Substitutions in a nanobody against a LacI family regulator

The starting design is a nanobody that sits against a largely helical face of a LacI family DNA-binding transcriptional regulator from an unclassified Microbacterium. Its structures and all the outcomes below are computational predictions, untested by experiment.

Target sequence, possibly a single domain of the protein: MSGERAPTIEDVATAAHVSRSTVSRVINHDPRVSFAVWEAVTRAIQELAYIPDPSAQALARRRGAAPGAEPDAGPV

Starting design: QVQLQESGGGLVQAGGSLRLSCAASGRTSSILSIAWFRQTPGKEREFVAAITWANGITLYADSVKGRLTISRGNAKNTVSLQMNVLKPDDTAVYYCAALLLGSPPGFHYWGQGTQVTVSS

Computed backbone of the complex, before any changes:
């Protein structure tokens, strides 16, 4: 580890001015989240480079954070 | 700056399906998210669905839950809106809009709109 602290869900919550549980709802695609809250949280996620899935974070480190496959538009 | 172009609108019978597409060009690396809105005459634009550009986090309006699906499109720099079990009440002009990282909150870049008409 480089010693640099990775962003946390609490950091996202603070940046978006919402609770940690609200951040979790957005990440888990909860349909009851308002657009304003969704916008604030997703902006904070991107600005902080927060990776919400530990498995995806581990994969991103392995690949040097390069984007993976194209969006899966095939199966219905 | 970013340009957006909608496609896929048209006339369809109730119960039918359409797939709308939003193609982005310009400074697409700045896109945080793409959203779809719709508008009928005499009403304000209504939020339909949104998806983040990088990681695919979605949000849907309650009015469309279970019938519409937003996703990144198969083509580069596109977002799709799959619309199933269409109802006459879905008749509207559908707009895609972009939220950019580093800009003020809200959507500042809009497409020209595509008409969806659902006949009974």
């Amino acid at each position: 580890m480089s010693g640099e602290r990775a962003p946390t869900i609490e950091d996202v919550a603070t940046a978006a001015h919402v609770s940690r549980s609200t951040v979790s709802r957005v990440i888990n695609h909860d349909p009851r989240v308002s657009f304003a809250v969704w916008e604030a949280v997703t902006r904070a996620i991107q600005e902080l480079a927060y990776i919400p899935d530990p498995s995806a974070q581990a994969l991103a480190r392995r690949r040097g954070a390069a984007p993976g496959a194209e969006p899966d538009a095939g199966p219905v | 700056q970013v340009q957006l172009q909608e496609s896929g609108g048209g006339l369809v019978q109730a119960g039918g399906s359409l797939r709308l597409s939003c193609a982005a060009s310009g400074r697409t690396s700045s896109i945080l998210s793409i959203a779809w809105f719709r508008q009928t005459p005499g009403k304000e634009r209504e939020f339909v669905a949104a998806i983040t550009w990088a990681n695919g986090i979605t949000l849907y309006a309650d009015s469309v839950k279970g019938r519409l699906t937003i996703s990144r499109g198969n083509a580069k720099n596109t977002v799709s809106l799959q619309m199933n079990v269409l109802k006459p009440d879905d008749t509207a002009v559908y707009y895609c809009a972009a939220l950019l990282l580093g800009s003020p909150p809200g959507f500042h870049y809009w497409g020209q709109g595509t008409q969806v008409t659902v006949s009974s």

Residues are numbered sequentially along each chain, with no antibody numbering scheme. The nanobody's CDR1 lies against the target's Trp38, Arg43 and Gln46. CDR2 also covers Trp38, along with Val26, His29, Phe35 and Thr42, while CDR3 meets Phe35 and the charged Glu39, Arg43 and Glu47. From the framework, Phe47 touches the target's Phe35 and Lys65 its Pro31. Each trial alters the nanobody and is compared with the best design so far.

The first trial combines T58V and L59A in CDR2. Thr58 hydrogen-bonds to the target's His29, partly through backbone, and Leu59 rests against its Phe35 and Trp38. Together the substitutions seem to diminish predicted affinity, and the variant cannot be placed reliably on the target. Valine lacks the hydroxyl and alanine offers the aromatic rings much less surface, but their effects cannot be separated.

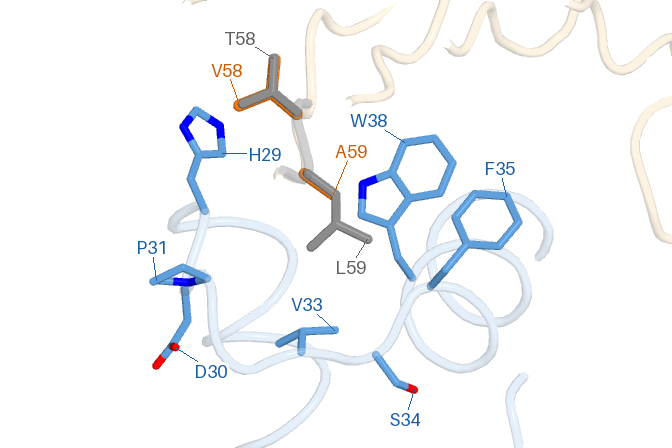
T58V and L59A near the target's His29, Phe35 and Trp38, with old side chains in gray, new ones in orange and target residues in blue. Only one of the repeated predictions is pictured each time, with dashes for its possible hydrogen bonds; the text goes by what most predictions agree on, which may be fewer bonds.

L101N changes a CDR3 leucine that lies against the target's Glu47. Under L101N, predicted binding is essentially unaffected. The asparagine only grazes Glu47, which suggests that the leucine's contact contributes little. The starting design stays.

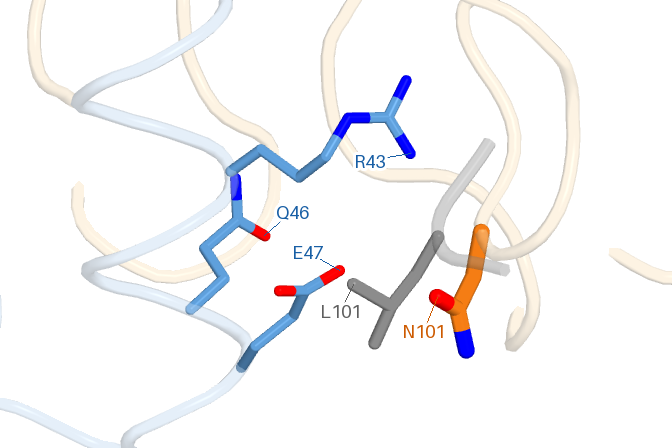
L101N with the target's Arg43, Gln46 and Glu47.

A50N replaces a small CDR2 residue that sits against the target's Trp38. When it is modeled, the complex is greatly destabilized, and no dependable binding arrangement emerges. There is probably too little room beside the indole ring for a larger, polar side chain.

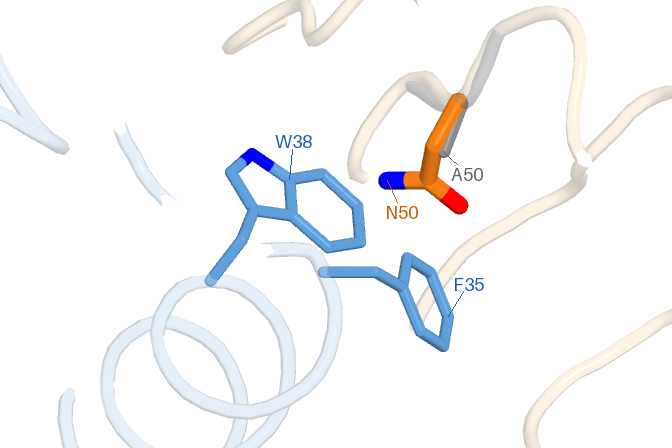
A50N, overlaid on the earlier design's pose, with the target's Phe35 and Trp38.

Next comes L99N, at a CDR3 leucine that leans on the target's Glu39. In the model it appears to enhance binding. Asn99 hydrogen-bonds to the target's Glu39 and Arg43, and the nanobody's framework Phe37 gains contact with the target's Phe35. An amide can both donate and accept hydrogen bonds, so it likely suits these charged neighbors better than a hydrocarbon does. L99N is carried forward.

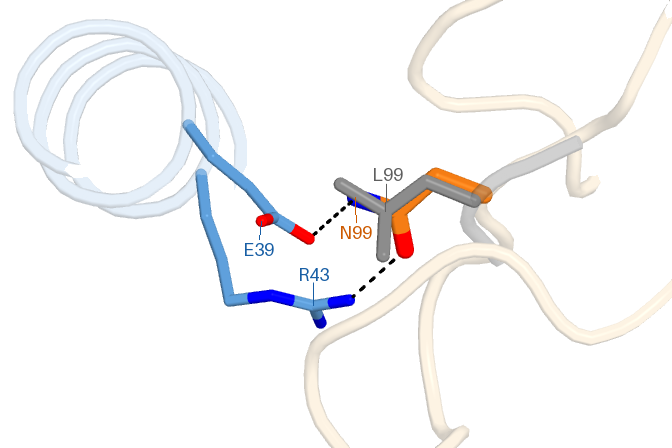
L99N with the target's Glu39 and Arg43.

P104Q alters a CDR3 proline that only brushes the target's Arg43. For this variant, predicted affinity stays about level with the best design so far. Glutamine is just as marginal a contact, and the nanobody's Gly106 loses a backbone hydrogen bond to the target's Glu39 at no evident cost. The substitution is not kept.

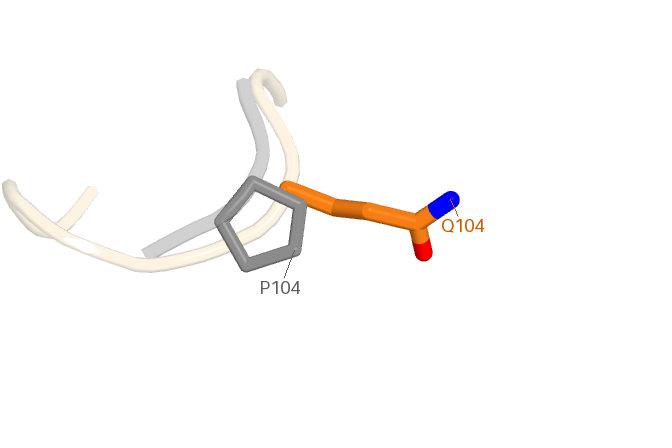
P104Q, with no target residue close enough to be drawn.

T52S removes a methyl group from a CDR2 threonine nestled against the target's Trp38 and Thr42. It seems to diminish predicted affinity sharply, leaving the nanobody without a convincing position on the target. Since serine keeps the hydroxyl, the loss probably reflects the missing methyl and the branched shape it provides.

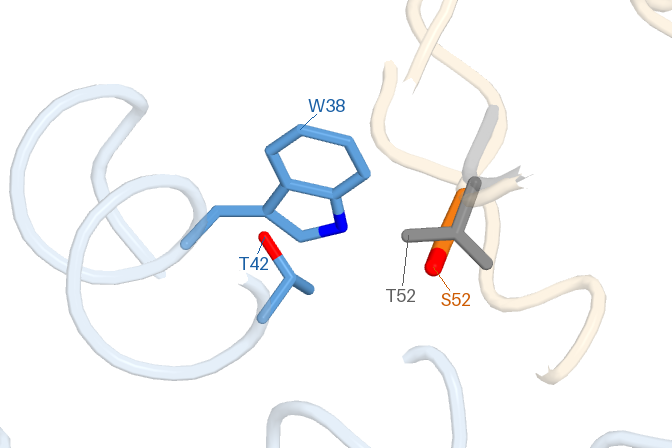
T52S, overlaid on the earlier design's pose, with the target's Trp38 and Thr42.

T52F puts an aromatic ring at that same spot beside the target's Trp38 and Thr42. Under T52F, modeled binding is far worse, and the placement is again uncertain. Taken with serine, this suggests a closely fitted space that a small residue underfills and a ring overfills.

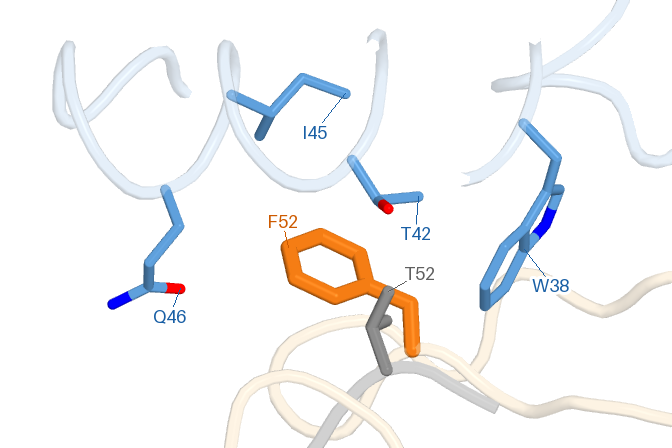
T52F with the target's Trp38, Thr42, Ile45 and Gln46.

A50R returns to the alanine facing the target's Trp38. When it is modeled, the complex is severely destabilized and has no trustworthy geometry. Arginine can stack on tryptophan where space allows, but here both larger replacements fare badly, which points to crowding.

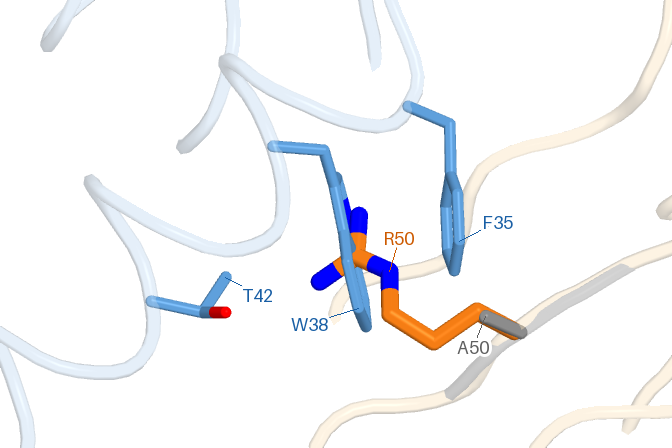
A50R, overlaid on the earlier design's pose, with the target's Phe35, Trp38 and Thr42.

S33H changes a CDR1 serine that also touches the target's Trp38. In the prediction it appears to impair binding. His33 meets the target's Trp38 and Glu39 and hydrogen-bonds to its Thr42. Elsewhere, the nanobody's Ile57 reaches Thr42, while its Phe37 leaves the target's Phe35. These contacts do not clearly explain the decline, a reminder that an added hydrogen bond need not help.

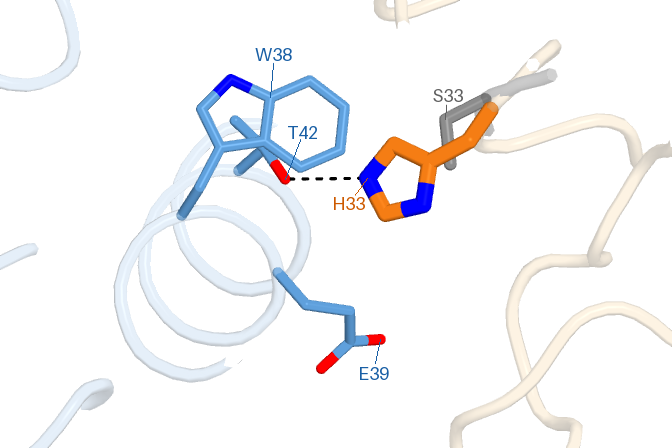
S33H with the target's Trp38, Glu39 and Thr42.

S33Y offers a larger ring in place of that serine beside the target's Trp38. For this variant, predicted affinity stays roughly level. Tyr33 spreads over the target's Phe35, Trp38 and Glu39 and hydrogen-bonds to Glu39, while the nanobody's Ile57 and Pro105 gain contacts. However, its Phe37 and Phe47 lose the target's Phe35, and Asn99 loses its bond to Glu39. Gains and losses plausibly cancel, and bulk alone cannot explain the histidine result. Ser33 stays.

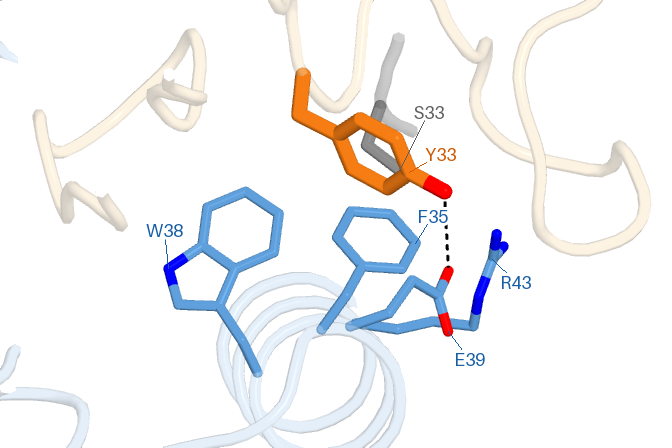
S33Y with the target's Phe35, Trp38, Glu39 and Arg43.

The next trial pairs N99D with P104R in CDR3. Asn99 hydrogen-bonds to the target's Glu39 and Arg43, and Pro104 skims Arg43. The pair seems to enhance predicted affinity. Asp99 forms a salt bridge with Arg43, though it also sits near the like charge of Glu39, and Arg104 makes no lasting contact with the target. The nanobody's Pro105 now meets Arg43 and its Phe107 meets Glu39, while Gly106 loses its backbone bond to Glu39. The salt bridge is a plausible contributor, but Arg104 could also be reshaping the loop, so the credit belongs to the pair. Both are carried forward.

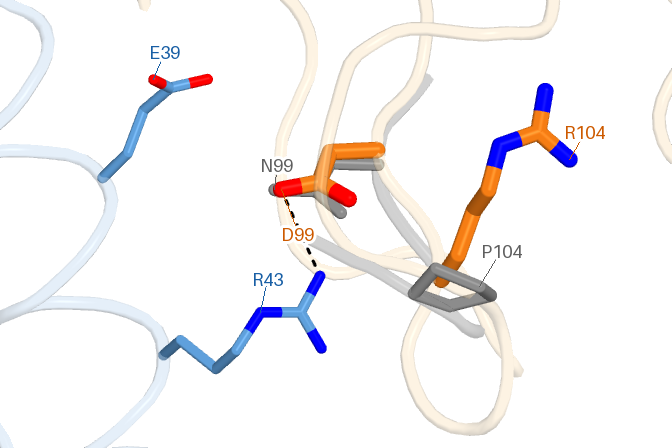
N99D and P104R with the target's Glu39 and Arg43.

L59F enlarges the CDR2 leucine that now lies among the target's Val33, Phe35 and Trp38. Under L59F, predicted binding is worse. Phenylalanine keeps those partners and adds the target's Ser34, and the nanobody's Ile57 reaches Thr42. Yet its Ser33 leaves Trp38, its Phe37 leaves Phe35, and its Leu100 loses a backbone hydrogen bond to Arg43. The rigid ring may shift the nanobody enough to loosen these other contacts.

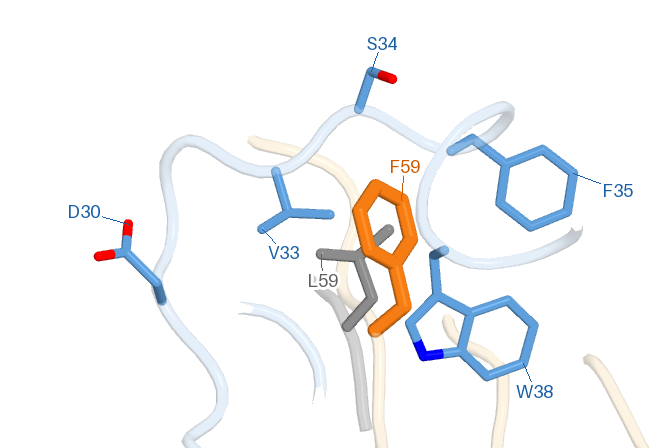
L59F with the target's Val33, Ser34, Phe35 and Trp38.

I57L rearranges the branching of a CDR2 side chain that rests on the target's Val26. When it is modeled, the complex is destabilized. Leu57 contacts the target's Ile27 instead. Because the two isomers have the same size and similar hydrophobicity, shape is the likely difference.

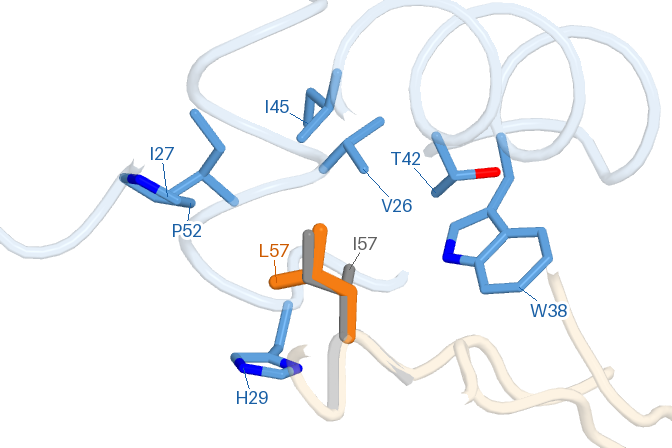
I57L with the target's Val26, Ile27 and neighboring residues.

G56S adds a side chain to a CDR2 glycine in glancing contact with the target's His29. In the model it appears to leave binding about the same. Serine hardly engages His29 either, so this position probably lies at the rim of the interface. Gly56 is retained.

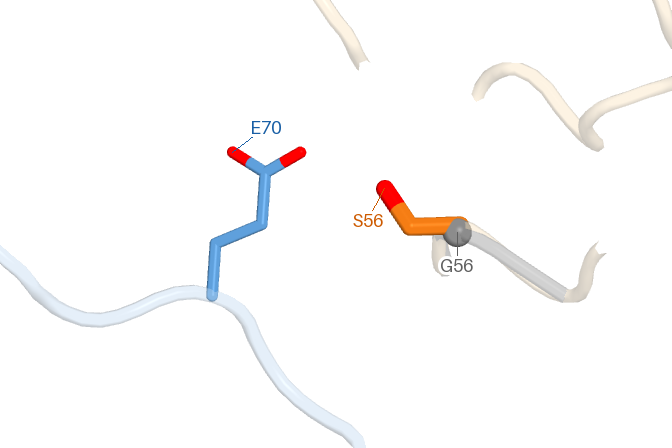
G56S, with the old binder overlaid on the new pose and the target's Glu70 drawn.

T52I and D99E are then made together. Thr52 sits against the target's Trp38 and Thr42, and Asp99 pairs with its Arg43 close to Glu39. For this variant, predicted affinity falls steeply, and no credible complex is obtained. Each substitution lengthens a side chain already in contact with the target, and this trial alone cannot assign the loss to either.

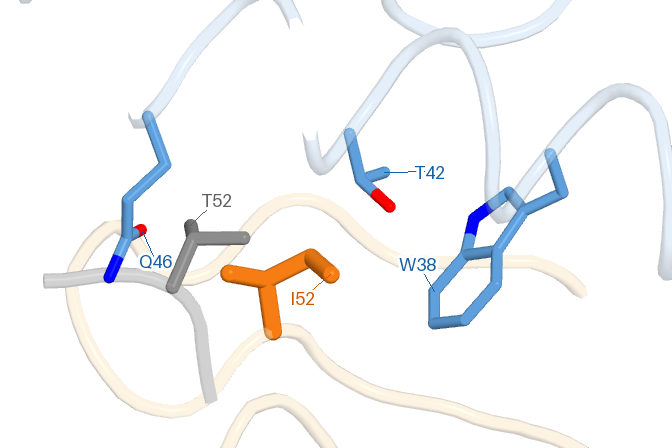
T52I, from the paired substitution, with the target's Trp38, Thr42 and Gln46.

T52I is now made by itself, replacing the threonine beside the target's Trp38 and Thr42. It seems to diminish predicted affinity greatly, again without a reliable placement. Isoleucine branches like threonine but extends further, apparently too far for this space. T52I is thus sufficient to account for the previous result, and the effect of D99E remains unknown.

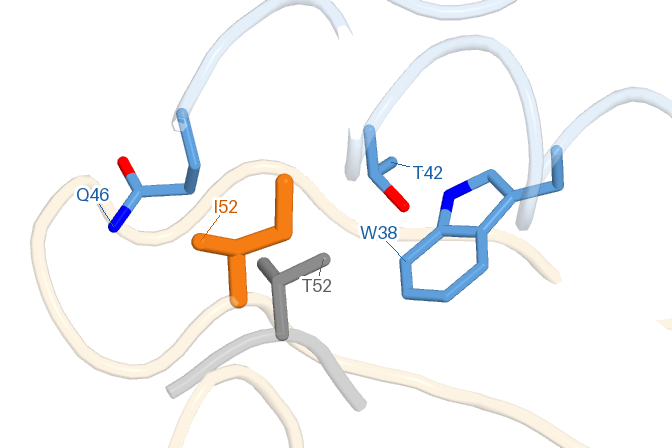
T52I alone with the target's Trp38, Thr42 and Gln46.

I51R and N55F both alter CDR2. Ile51 only grazes the target's Trp38, and Asn55 lightly touches its Ile45 and Pro52. Under these substitutions, predicted binding is largely unaffected. Arg51 remains peripheral, while Phe55 settles against the target's Ile45, Gln46 and Pro52. The nanobody's Leu32 gains a backbone hydrogen bond to Gln46, its Thr52 also meets Gln46, and its Ile57 meets Ile27. The contacts do not explain why no benefit follows, though one substitution could offset the other. Neither is kept.

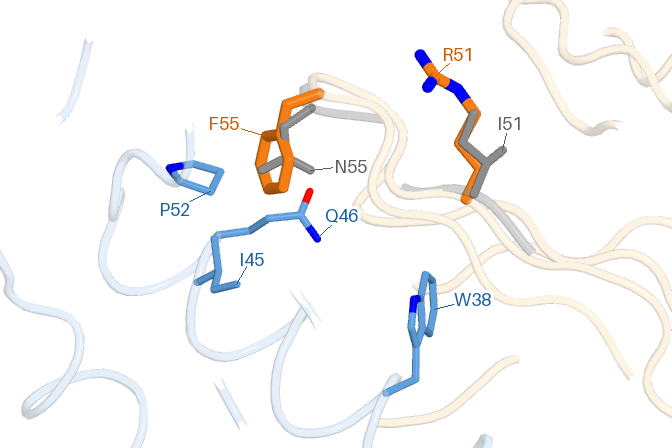
I51R and N55F with the target's Trp38, Ile45, Gln46 and Pro52.

F107W changes the CDR3 phenylalanine lying against the target's Phe35 and Glu39. When it is modeled, the complex is stabilized. Trp107 preserves both contacts and adds a hydrogen bond to Glu39. Tryptophan probably suits this boundary between aromatic and acidic residues because it combines a broad ring with an NH donor. F107W is carried forward.

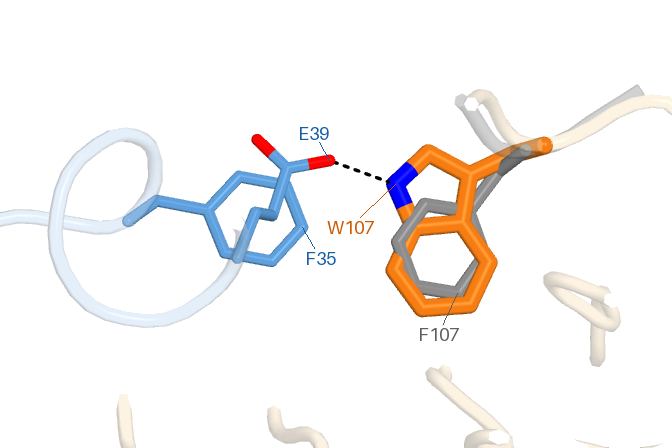
F107W with the target's Phe35 and Glu39.

T52V and T58L replace CDR2 threonines, the first touching the target's Trp38 and Thr42, the second resting on and hydrogen-bonding to its His29. In the prediction the pair appears to leave binding about the same. Val52 keeps threonine's partners and adds the target's Gln46. Leu58 still lies against His29 but loses the hydrogen bonds there, while a backbone hydrogen bond forms with Trp38. Valine closely matches threonine in shape, so fit seems to matter more than the hydroxyl at position 52, although the partner substitution could be compensating. Neither is kept.

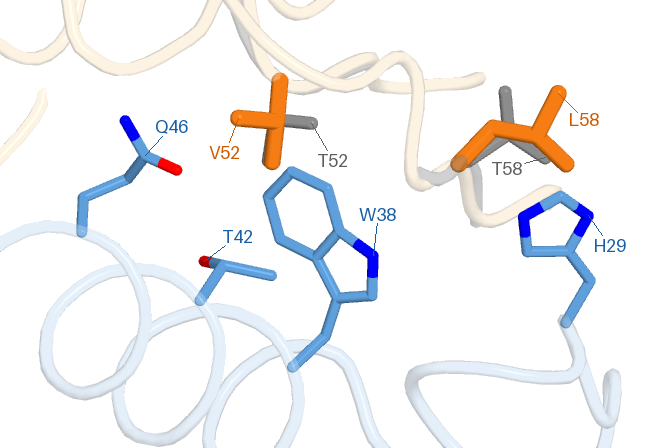
T52V and T58L with the target's His29, Trp38, Thr42 and Gln46.

The best design overall carries L99D, P104R and F107W, all in CDR3. It is predicted to bind far better than the starting design, and its interface is modeled with confidence.

Final design: QVQLQESGGGLVQAGGSLRLSCAASGRTSSILSIAWFRQTPGKEREFVAAITWANGITLYADSVKGRLTISRGNAKNTVSLQMNVLKPDDTAVYYCAADLLGSRPGWHYWGQGTQVTVSS

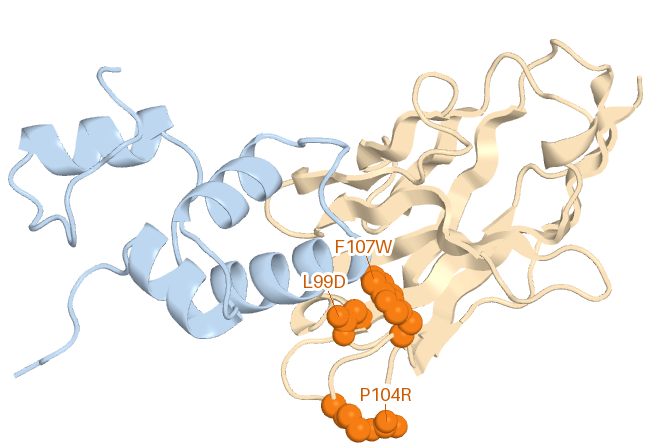
The whole final complex, with the target in pale blue, the nanobody in pale orange and side chains that differ from the start as orange spheres.

Against this target, the predictions favor a close fit around Trp38 and the neighboring hydrophobic surface. The nanobody does best with a small alanine at position 50, a compact branched residue at 52, isoleucine at 57 and leucine at 59. Threonine serves at 52, and valine is tolerated there alongside Leu58. The predictions argue against asparagine or arginine at 50, serine, isoleucine or phenylalanine at 52, leucine at 57, phenylalanine at 59 and histidine at 33.

Around the target's Glu39 and Arg43, the predictions favor polar partners. Position 99 prefers a short hydrogen-bonding side chain to leucine, either asparagine or, better still in combination with Arg104, aspartate. Position 107 prefers tryptophan, which covers the target's Phe35 while bonding to Glu39. The nanobody's positions 56, 101 and 104 accept the single polar substitutions tried with little change. Extra contacts alone are a poor guide, and the substitutions favored here match the local chemistry of the target while preserving the fit around its Trp38.